# Reading an antibody interface with a Providencia glutaredoxin domain

Our starting design was an antibody Fv set against a glutaredoxin domain-containing protein from Providencia. Its VH loops met a helix and the loops nearby, while its VL loops lay mostly along the target's loops.

Target sequence: MENKLSQNVIIYTTPTCPDCRQLKEWLTKMYIPFEERDLTDPHIMAEAKARTGVRVAPITLIGDKVFYGTFISQKPDLIVALGL

Starting design: VH: QVQLVESGGGVVRPGRSLRLSCAASGFTLSDYDMNWVRQAPGKGLEWVAYIEHVEGNTYYRDSVKGRFTISRDDSKNTLYLQMNSLRTEDTAVYYCARDVDKFGEDSIYYIYMDVWGLGTTVTVSS VL: DIVMTQSPLSLSVTPGEPASISCRSSQSLGFSGGHSDLDWYLQKPGHSPQLLIYLVSNRFSGVPDRFSGSGSGTEYTLKISRVEAEDVGVYYCMQGRLTPLTFGQGTKLEIK

The predicted pose of the binder on its target:
């Protein structure tokens, strides 16, 4: 079965965010590679706003699709977007 | 003491331009995201635009995109709203307002619009 | 855009009695840590708006404890336990989760 490496997954998180931890744990469990970007860096915060219009954590980008809110609220849509 | 004071409002004909100013005192303007919010006579509050403080990226409501430009002059500690191609529906009191970033134990969040200006009136009529 | 809908739009209250204002959003305002990105503002007659409550339930500096906020998901409530004359004005909810930032229509509170 072919890996979904062509889907770039980026997550915007903070170090202490519980939903961010849940999101990372789930992606890891599902063998989905991802790039993590730390919102406590002001330039990353500015980047996230510019790319997504979203002002809260966590944020998941899959290609050009944006998902945000609590992990549990994102999960059903992430399953669809990732083909799981 | 933290304060925001708007100026530059007036009465103009449709199609004309105005530039609003918002002078900040008691804090450094360029450390905060800054908003313009307007209120038409007898109506509610409507967000217009903000400028993000780190990269200077700007965001607008759809109805003003391409006509209004938010900017700031750090040397004067002043926020601006350049309003071109004014329409009668732009008639409102215009407020500037400050956002504060805050890091909590479990996320980043804002205390939105914790300081508001006094407002300046723009009337667009034929 | 996230649409914010307030009810009632007008409220007349006898001094000393409670008041309750609802705010409904077209999508959830929830984010990490169980927080929701919903604020309340008061605009007293002839004045600029002022922040009352941020993140659903946190009273801003100087706001009396008779003001309280609650809610989650798409439904939020501002309560005033005992209305005073100084509470007269228009109350707005606002979401800051997603641009464009959006306000409710406002709820005018008057004293009977």
């Amino acid at each position: 079965m072919e890996n979904k490496l062509s889907q770039n997954v980026i997550i915007y998180t903070t170090p202490t965010c519980p939903d961010c931890r849940q999101l990372k744990e789930w992606l890891t469990k599902m063998y989905i590679p991802f790039e993590e970007r730390d919102l406590t860096d002001p330039h990353i915060m500015a980047e996230a706003k510019a790319r997504t219009g979203v002002r809260v954590a966590p944020i998941t980008l899959i290609g050009d699709k944006v998902f945000y809110g609590t992990f549990i609220s994102q999960k059903p849509d992430l399953i669809v977007a990732l083909g799981l | 003491q933290v304060q925001l004071v708007e100026s530059g409002g007036g009465v103009v004909r449709p199609g004309r331009s105005l530039r609003l100013s918002c002078a900040a005192s008691g804090f450094t303007l360029s450390d905060y995201d800054m908003n313009w919010v307007r209120q038409a006579p007898g109506k509610g509050l409507e967000w217009v635009a903000y400028i993000e403080h780190v990269e200077g990226n700007t965001y607008y409501r759809d109805s003003v995109k391409g006509r209004f430009t938010i900017s700031r002059d750090d040397s004067k500690n002043t926020l601006y709203l350049q309003m071109n191609s004014l329409r009668t529906e732009d008639t409102a009191v215009y407020y500037c307002a400050r956002d504060v970033d805050k890091f909590g134990e479990d996320s980043i969040y804002y205390i939105y619009m914790d300081v508001w200006g006094l407002g300046t009136t723009v009337t667009v009529s034929s | 855009d996230i649409v914010m809908t307030q009810s009632p739009l007008s409220l007349s209250v006898t001094p000393g009695e409670p008041a309750s204002i609802s705010c409904r959003s077209s999508q959830s305002l929830g984010f990490s840590g169980g927080h929701s990105d919903l604020d309340w503002y008061l605009q007293k007659p002839g004045h600029s708006p002022q922040l009352l409550i941020y993140l659903v339930s946190n009273r801003f500096s100087g706001v009396p404890d008779r003001f309280s906020g609650s809610g989650s998901g798409t439904e939020y409530t501002l309560k005033i336990s005992r209305v005073e004359a100084e509470d007269v004005g228009v109350y707005y909810c606002m979401q800051g989760r997603l641009t464009p930032l959006t306000f409710g229509q406002g709820t005018k509170l008057e004293i009977k």

All structures and changes in binding here were computed, not measured. Numbering runs sequentially along each chain, and binder residues carry the label VH or VL.

Let's get our bearings. VH D33 formed a salt bridge with target K49, and VH D99 with target R55. VL F31 rested on target V56, and VL S32 hydrogen-bonded to target D19 and A57. Each mutant was made from the running best, initially this design.

## VH V54N

In CDR-H2, VH V54 lay against target P42 and H43. Asparagine was predicted to impair binding severely, and no reliable pose emerged. This helical patch probably prefers a nonpolar neighbor to an amide.

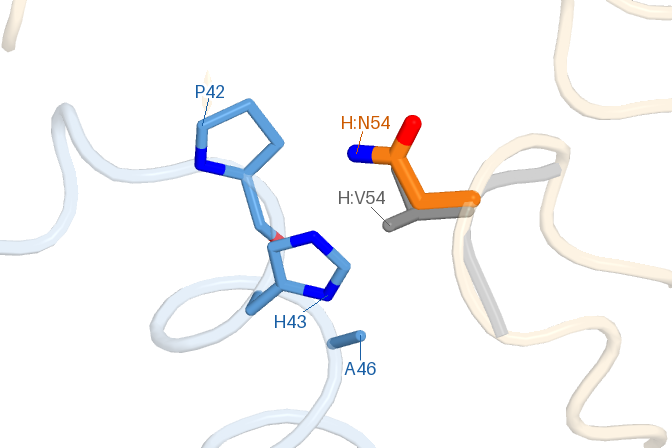
VH V54N laid onto the earlier pose, with the old side chain gray, the new one orange, and target P42, H43 and A46 blue. Throughout, dashed lines are the polar contacts of just the one model drawn; only those that persist from model to model count as bonds in the text.

## VH E55V/G104H/E105V

VH E55 hydrogen-bonded to target H43 and touched A46, VH G104 had no lasting contact, and VH E105 grazed target T16. The set was predicted to be neutral. The valines only brushed those same partners and the histidine found none, suggesting that the H43 bond was dispensable.

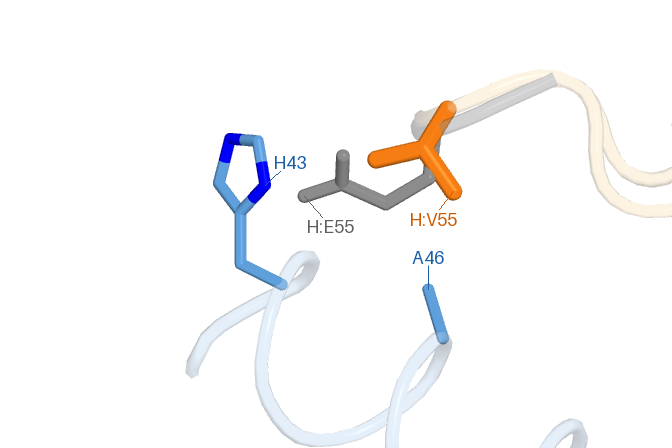
VH E55V with target H43 and A46.

## VH I108Y/Y112E and VL L98N

Neither VH residue had a steady partner, while VL L98 leaned on target V54 and Y68. The modelled interaction hardly changed. VH Y108 reached target M45, VH E112 paired with R55, and VL N98 kept the leucine's neighbors. Notice that added contacts need not add up to a gain.

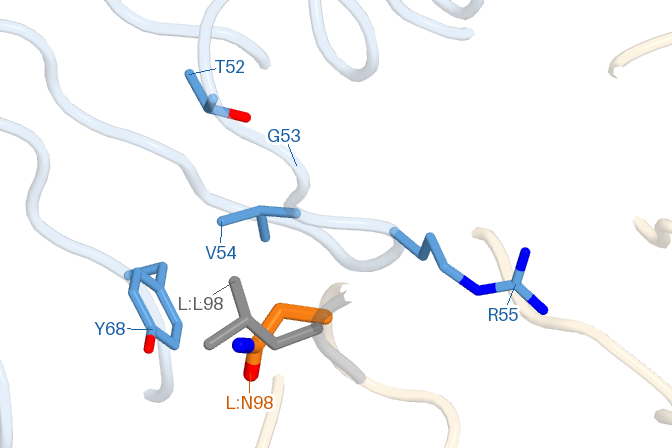
VL L98N with target T52, G53, V54, R55 and Y68.

## VL R97M

In CDR-L3, VL R97 lay against target V56 and Y68 and hydrogen-bonded to the backbones of R55 and Y68. Methionine brought a large predicted gain and became the running best. It kept the packing and the main-chain bond to R55, but lost the bond to Y68. This nonpolar surface likely suits a side chain with no charge to bury.

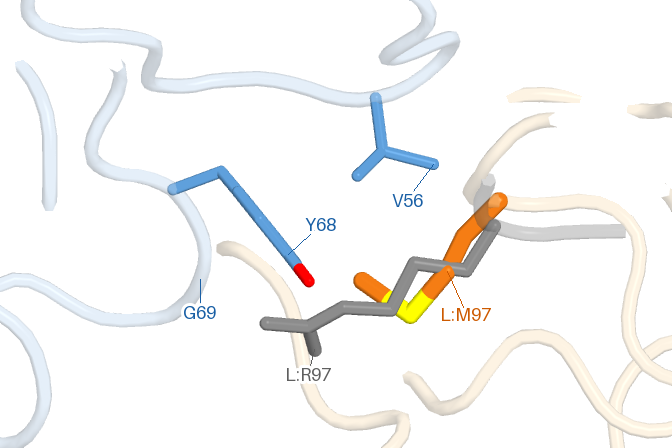
VL R97M with target V56, Y68 and G69.

## VH S107D

VH S107, in CDR-H3, skimmed target T14 and T16. The calculation was indifferent to aspartate. It settled against T16 and hydrogen-bonded to it, perhaps just repaying the cost of shedding water.

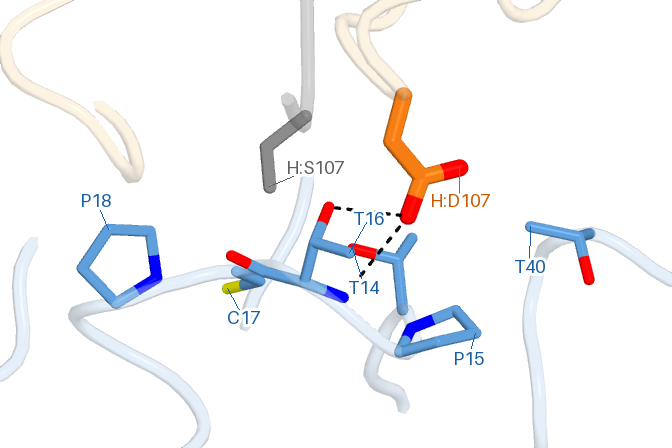
VH S107D with target T14 through P18 and T40.

## VH I111D

Further along that loop, VH I111 rested against target R55. This replacement was predicted to be neutral. Aspartate made a salt bridge with R55, but the arginine already had VH D99 as a partner, so another acid may have offered little.

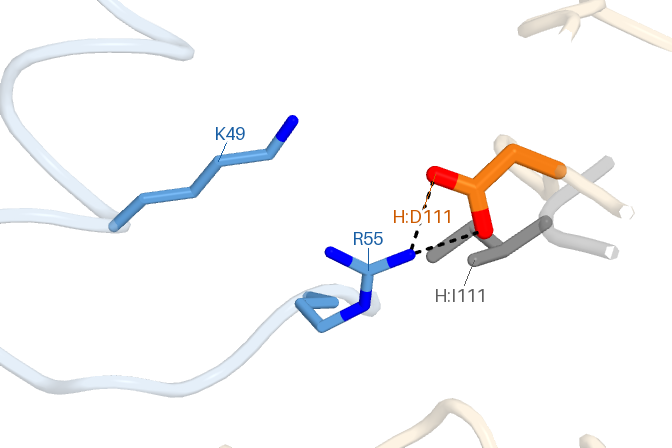
VH I111D with target K49 and R55.

## VH D33W/F103T and VL G96R

VH D33 paired with target K49, VH F103 covered target T14, L39 and M45, and the VL G96 backbone bonded to target R55. The calculation strongly disfavored this mutant, which could not be placed with confidence. A lost salt bridge, lost aromatic packing or a positive charge near R55 could each be responsible.

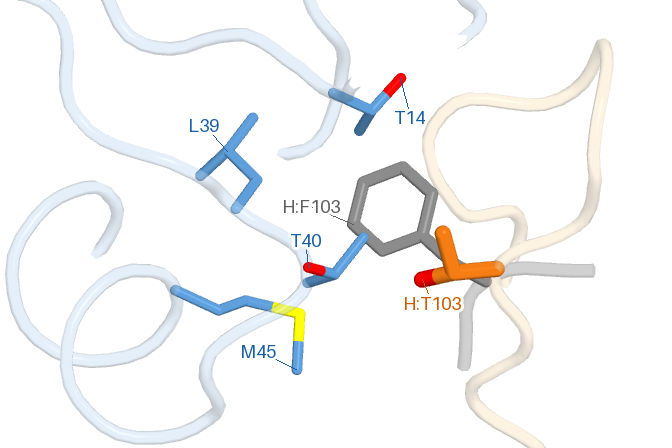
VH F103T with target T14, L39, T40 and M45.

## VH D101E

VH D101, in CDR-H3, formed a salt bridge with target K49. Glutamate was predicted to improve binding and was carried forward. The bridge remained while contacts shifted around it: the VH S107 backbone bonded to target T14, and VH F103 left L39 and M45. The longer side chain may have let the loop settle more comfortably.

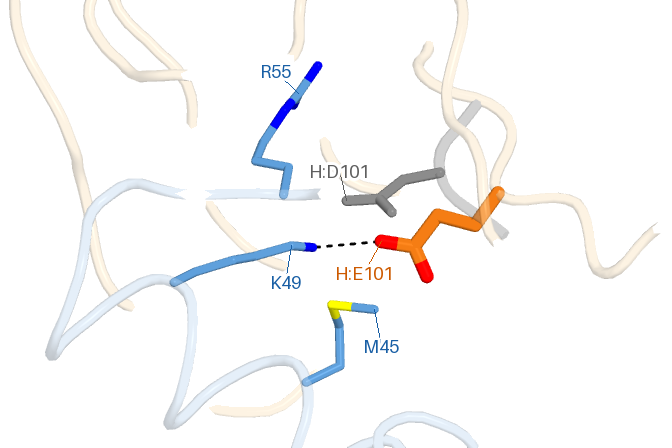
VH D101E with target M45, K49 and R55.

## VH Y50W/D99Y/S107T

VH Y50 flanked target R55, VH D99 paired with its charge, and VH S107 bonded to target T14 and T16. The modelled interaction got much weaker. Both new aromatics touched R55, and the threonine still bonded to T14 and T16. Losing the aspartate's bridge is a plausible cause, although VH E101 picked up R55 and no replacement was tested alone.

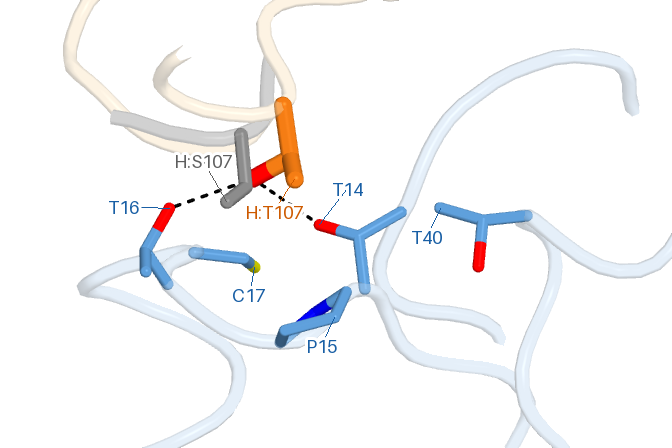
VH S107T with target T14 through C17 and T40.

## VH Y109W and VL S32M/L98F

VH Y109 touched target M45, VL S32 nestled against target C17 and D19 while bonding to D19 and A57, and VL L98 met target V54 and Y68. The result was a large predicted loss, with no dependable pose. Every side chain grew, so crowding is a reasonable guess, perhaps at the closely held serine.

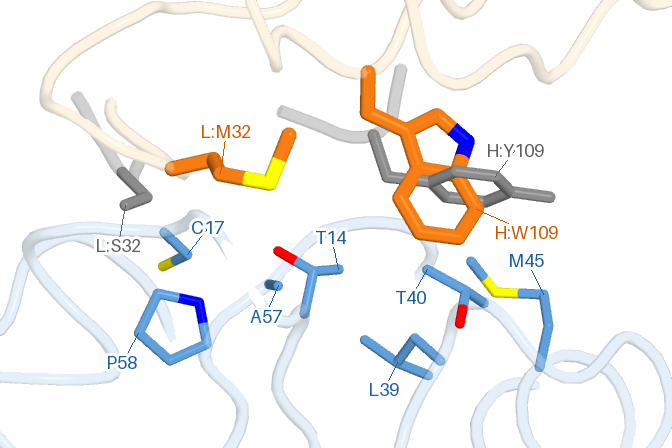
VL S32M and VH Y109W with target T14, C17, L39, T40, M45, A57 and P58.

## VH Y109P

Now consider proline for VH Y109, the tyrosine against target M45. Predicted binding stayed about level. Proline lay on target V56 and A57 instead, while VH E101 and VH F103 took over M45, apparently an even trade.

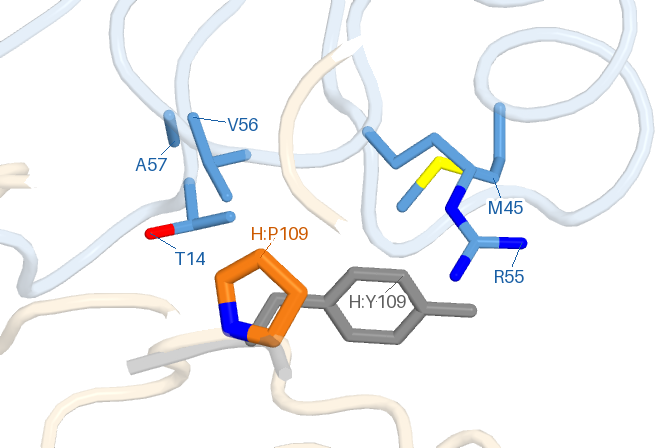
VH Y109P with target T14, M45, R55, V56 and A57.

## VH D33P and VL S32R/T99L

VH D33 bridged to target K49, VL S32 bonded to target D19 and A57, and VL T99 bonded to the backbone of target G53. Together these replacements were predicted to be highly deleterious. Leucine kept the main-chain bond to G53, but proline had no steady partner and arginine only grazed target D19 and T70. The vanished salt bridge and serine bonds are the likeliest causes, though we cannot separate them.

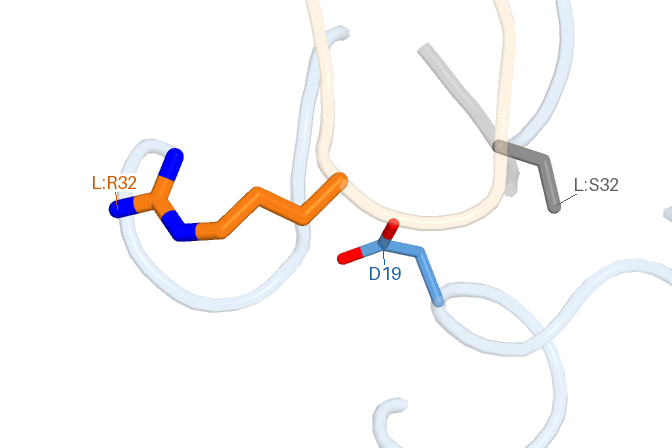
VL S32R with target D19, the old binder laid onto the new pose.

## VH Y109P/I111S and VL G30V

VH Y109 sat on target M45, VH I111 on target R55, and VL G30 scarcely reached target G69 and T70. The calculation favored this mutant, making it the running best. Proline met V56 and A57, serine hydrogen-bonded to R55, and valine rested on T70. VH Y50 also gained a bond to R55. Since proline alone had been neutral, the gain presumably needed the serine, the valine or both.

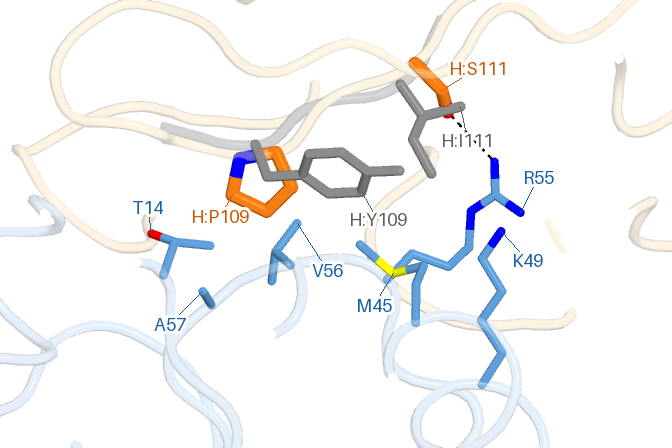
VH Y109P/I111S with target T14, M45, K49, R55, V56 and A57.

## VL T99Q

VL T99 touched target G53 and bonded to it backbone to backbone. Glutamine gave no appreciable predicted change. It kept that bond and added one to target R55, but VH Y50, VH S111 and VL G96 lost theirs. The arginine seems merely to have changed partners.

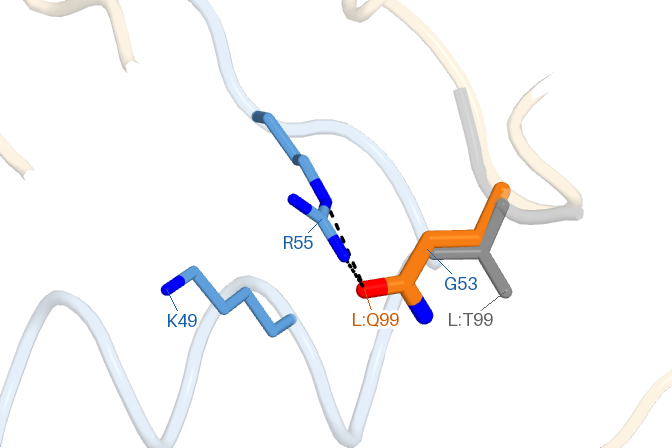
VL T99Q with target K49, G53 and R55.

## VH E55Y

Back at the helix, VH E55 bonded to target H43 and leaned on A46. Tyrosine was predicted to be neutral. It lay against both residues, so packing may have stood in for the hydrogen bond.

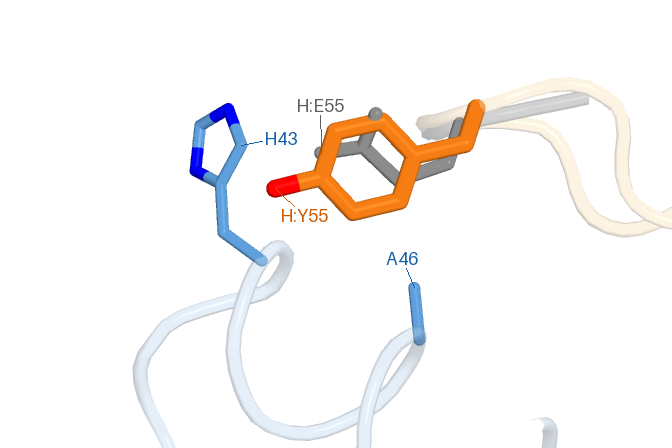
VH E55Y with target H43 and A46.

## VH E52F/S111K and VL F31S

VH E52 touched target A46, VH S111 bonded to target R55, and VL F31 covered target V56. This combination was predicted to impair binding greatly. The new phenylalanine spread over target M45, A46 and K49, the serine still touched V56, and the lysine came close to K49 and R55. Charge repulsion is a likely contributor, as is thinner cover over V56.

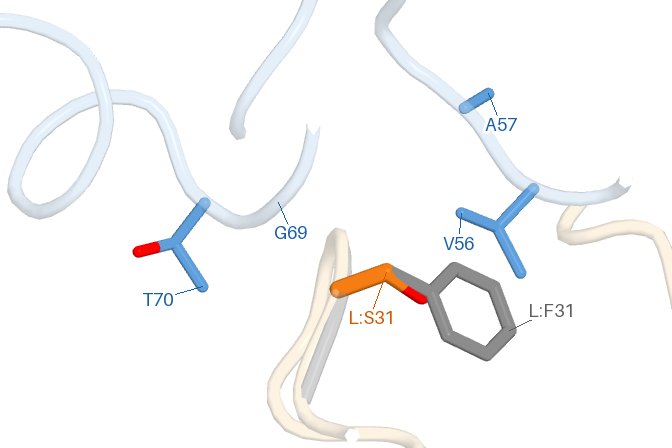
VL F31S with target V56, A57, G69 and T70.

## What this target wants from a binder

The best design overall carried VH D101E/Y109P/I111S and VL G30V/R97M. It was predicted to bind far better than the start, with a confidently modelled interface.

Final design: VH: QVQLVESGGGVVRPGRSLRLSCAASGFTLSDYDMNWVRQAPGKGLEWVAYIEHVEGNTYYRDSVKGRFTISRDDSKNTLYLQMNSLRTEDTAVYYCARDVEKFGEDSIPYSYMDVWGLGTTVTVSS VL: DIVMTQSPLSLSVTPGEPASISCRSSQSLVFSGGHSDLDWYLQKPGHSPQLLIYLVSNRFSGVPDRFSGSGSGTEYTLKISRVEAEDVGVYYCMQGMLTPLTFGQGTKLEIK

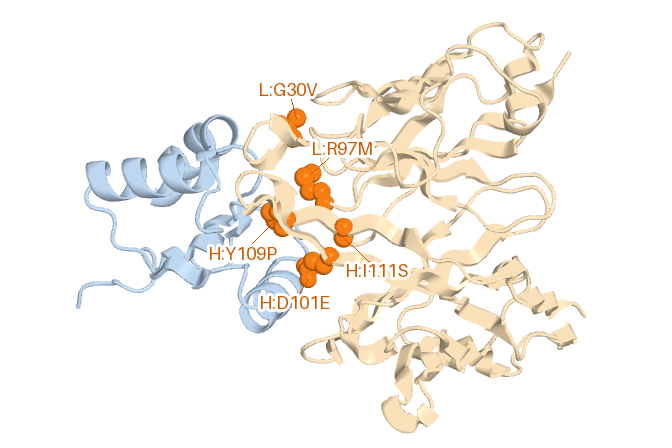
The whole final complex, with the target pale blue, the binder pale orange, and side chains that differ from the start as orange spheres.

So what should you take away? The predictions favor acids facing target K49 and R55: aspartates at VH 33 and 99, and glutamate at VH 101. They also favor nonpolar side chains on the flanks, most clearly methionine at VL 97 against target V56 and Y68, and valine at VH 54 against target P42 and H43.

With less certainty, because the replacements came in groups, they favor phenylalanine at VH 103 and VL 31, a small hydrogen-bonding residue at VL 32, and the combination of VH P109, VH S111 and VL V30. VH 55 and VL 99 left room for variety.

The calculations argue against an amide at VH 54 and, more tentatively, against removing the anchoring acids, putting positive charge beside target K49 and R55, or adding bulk at VL 32. And a new hydrogen bond or salt bridge was often not enough for a predicted gain.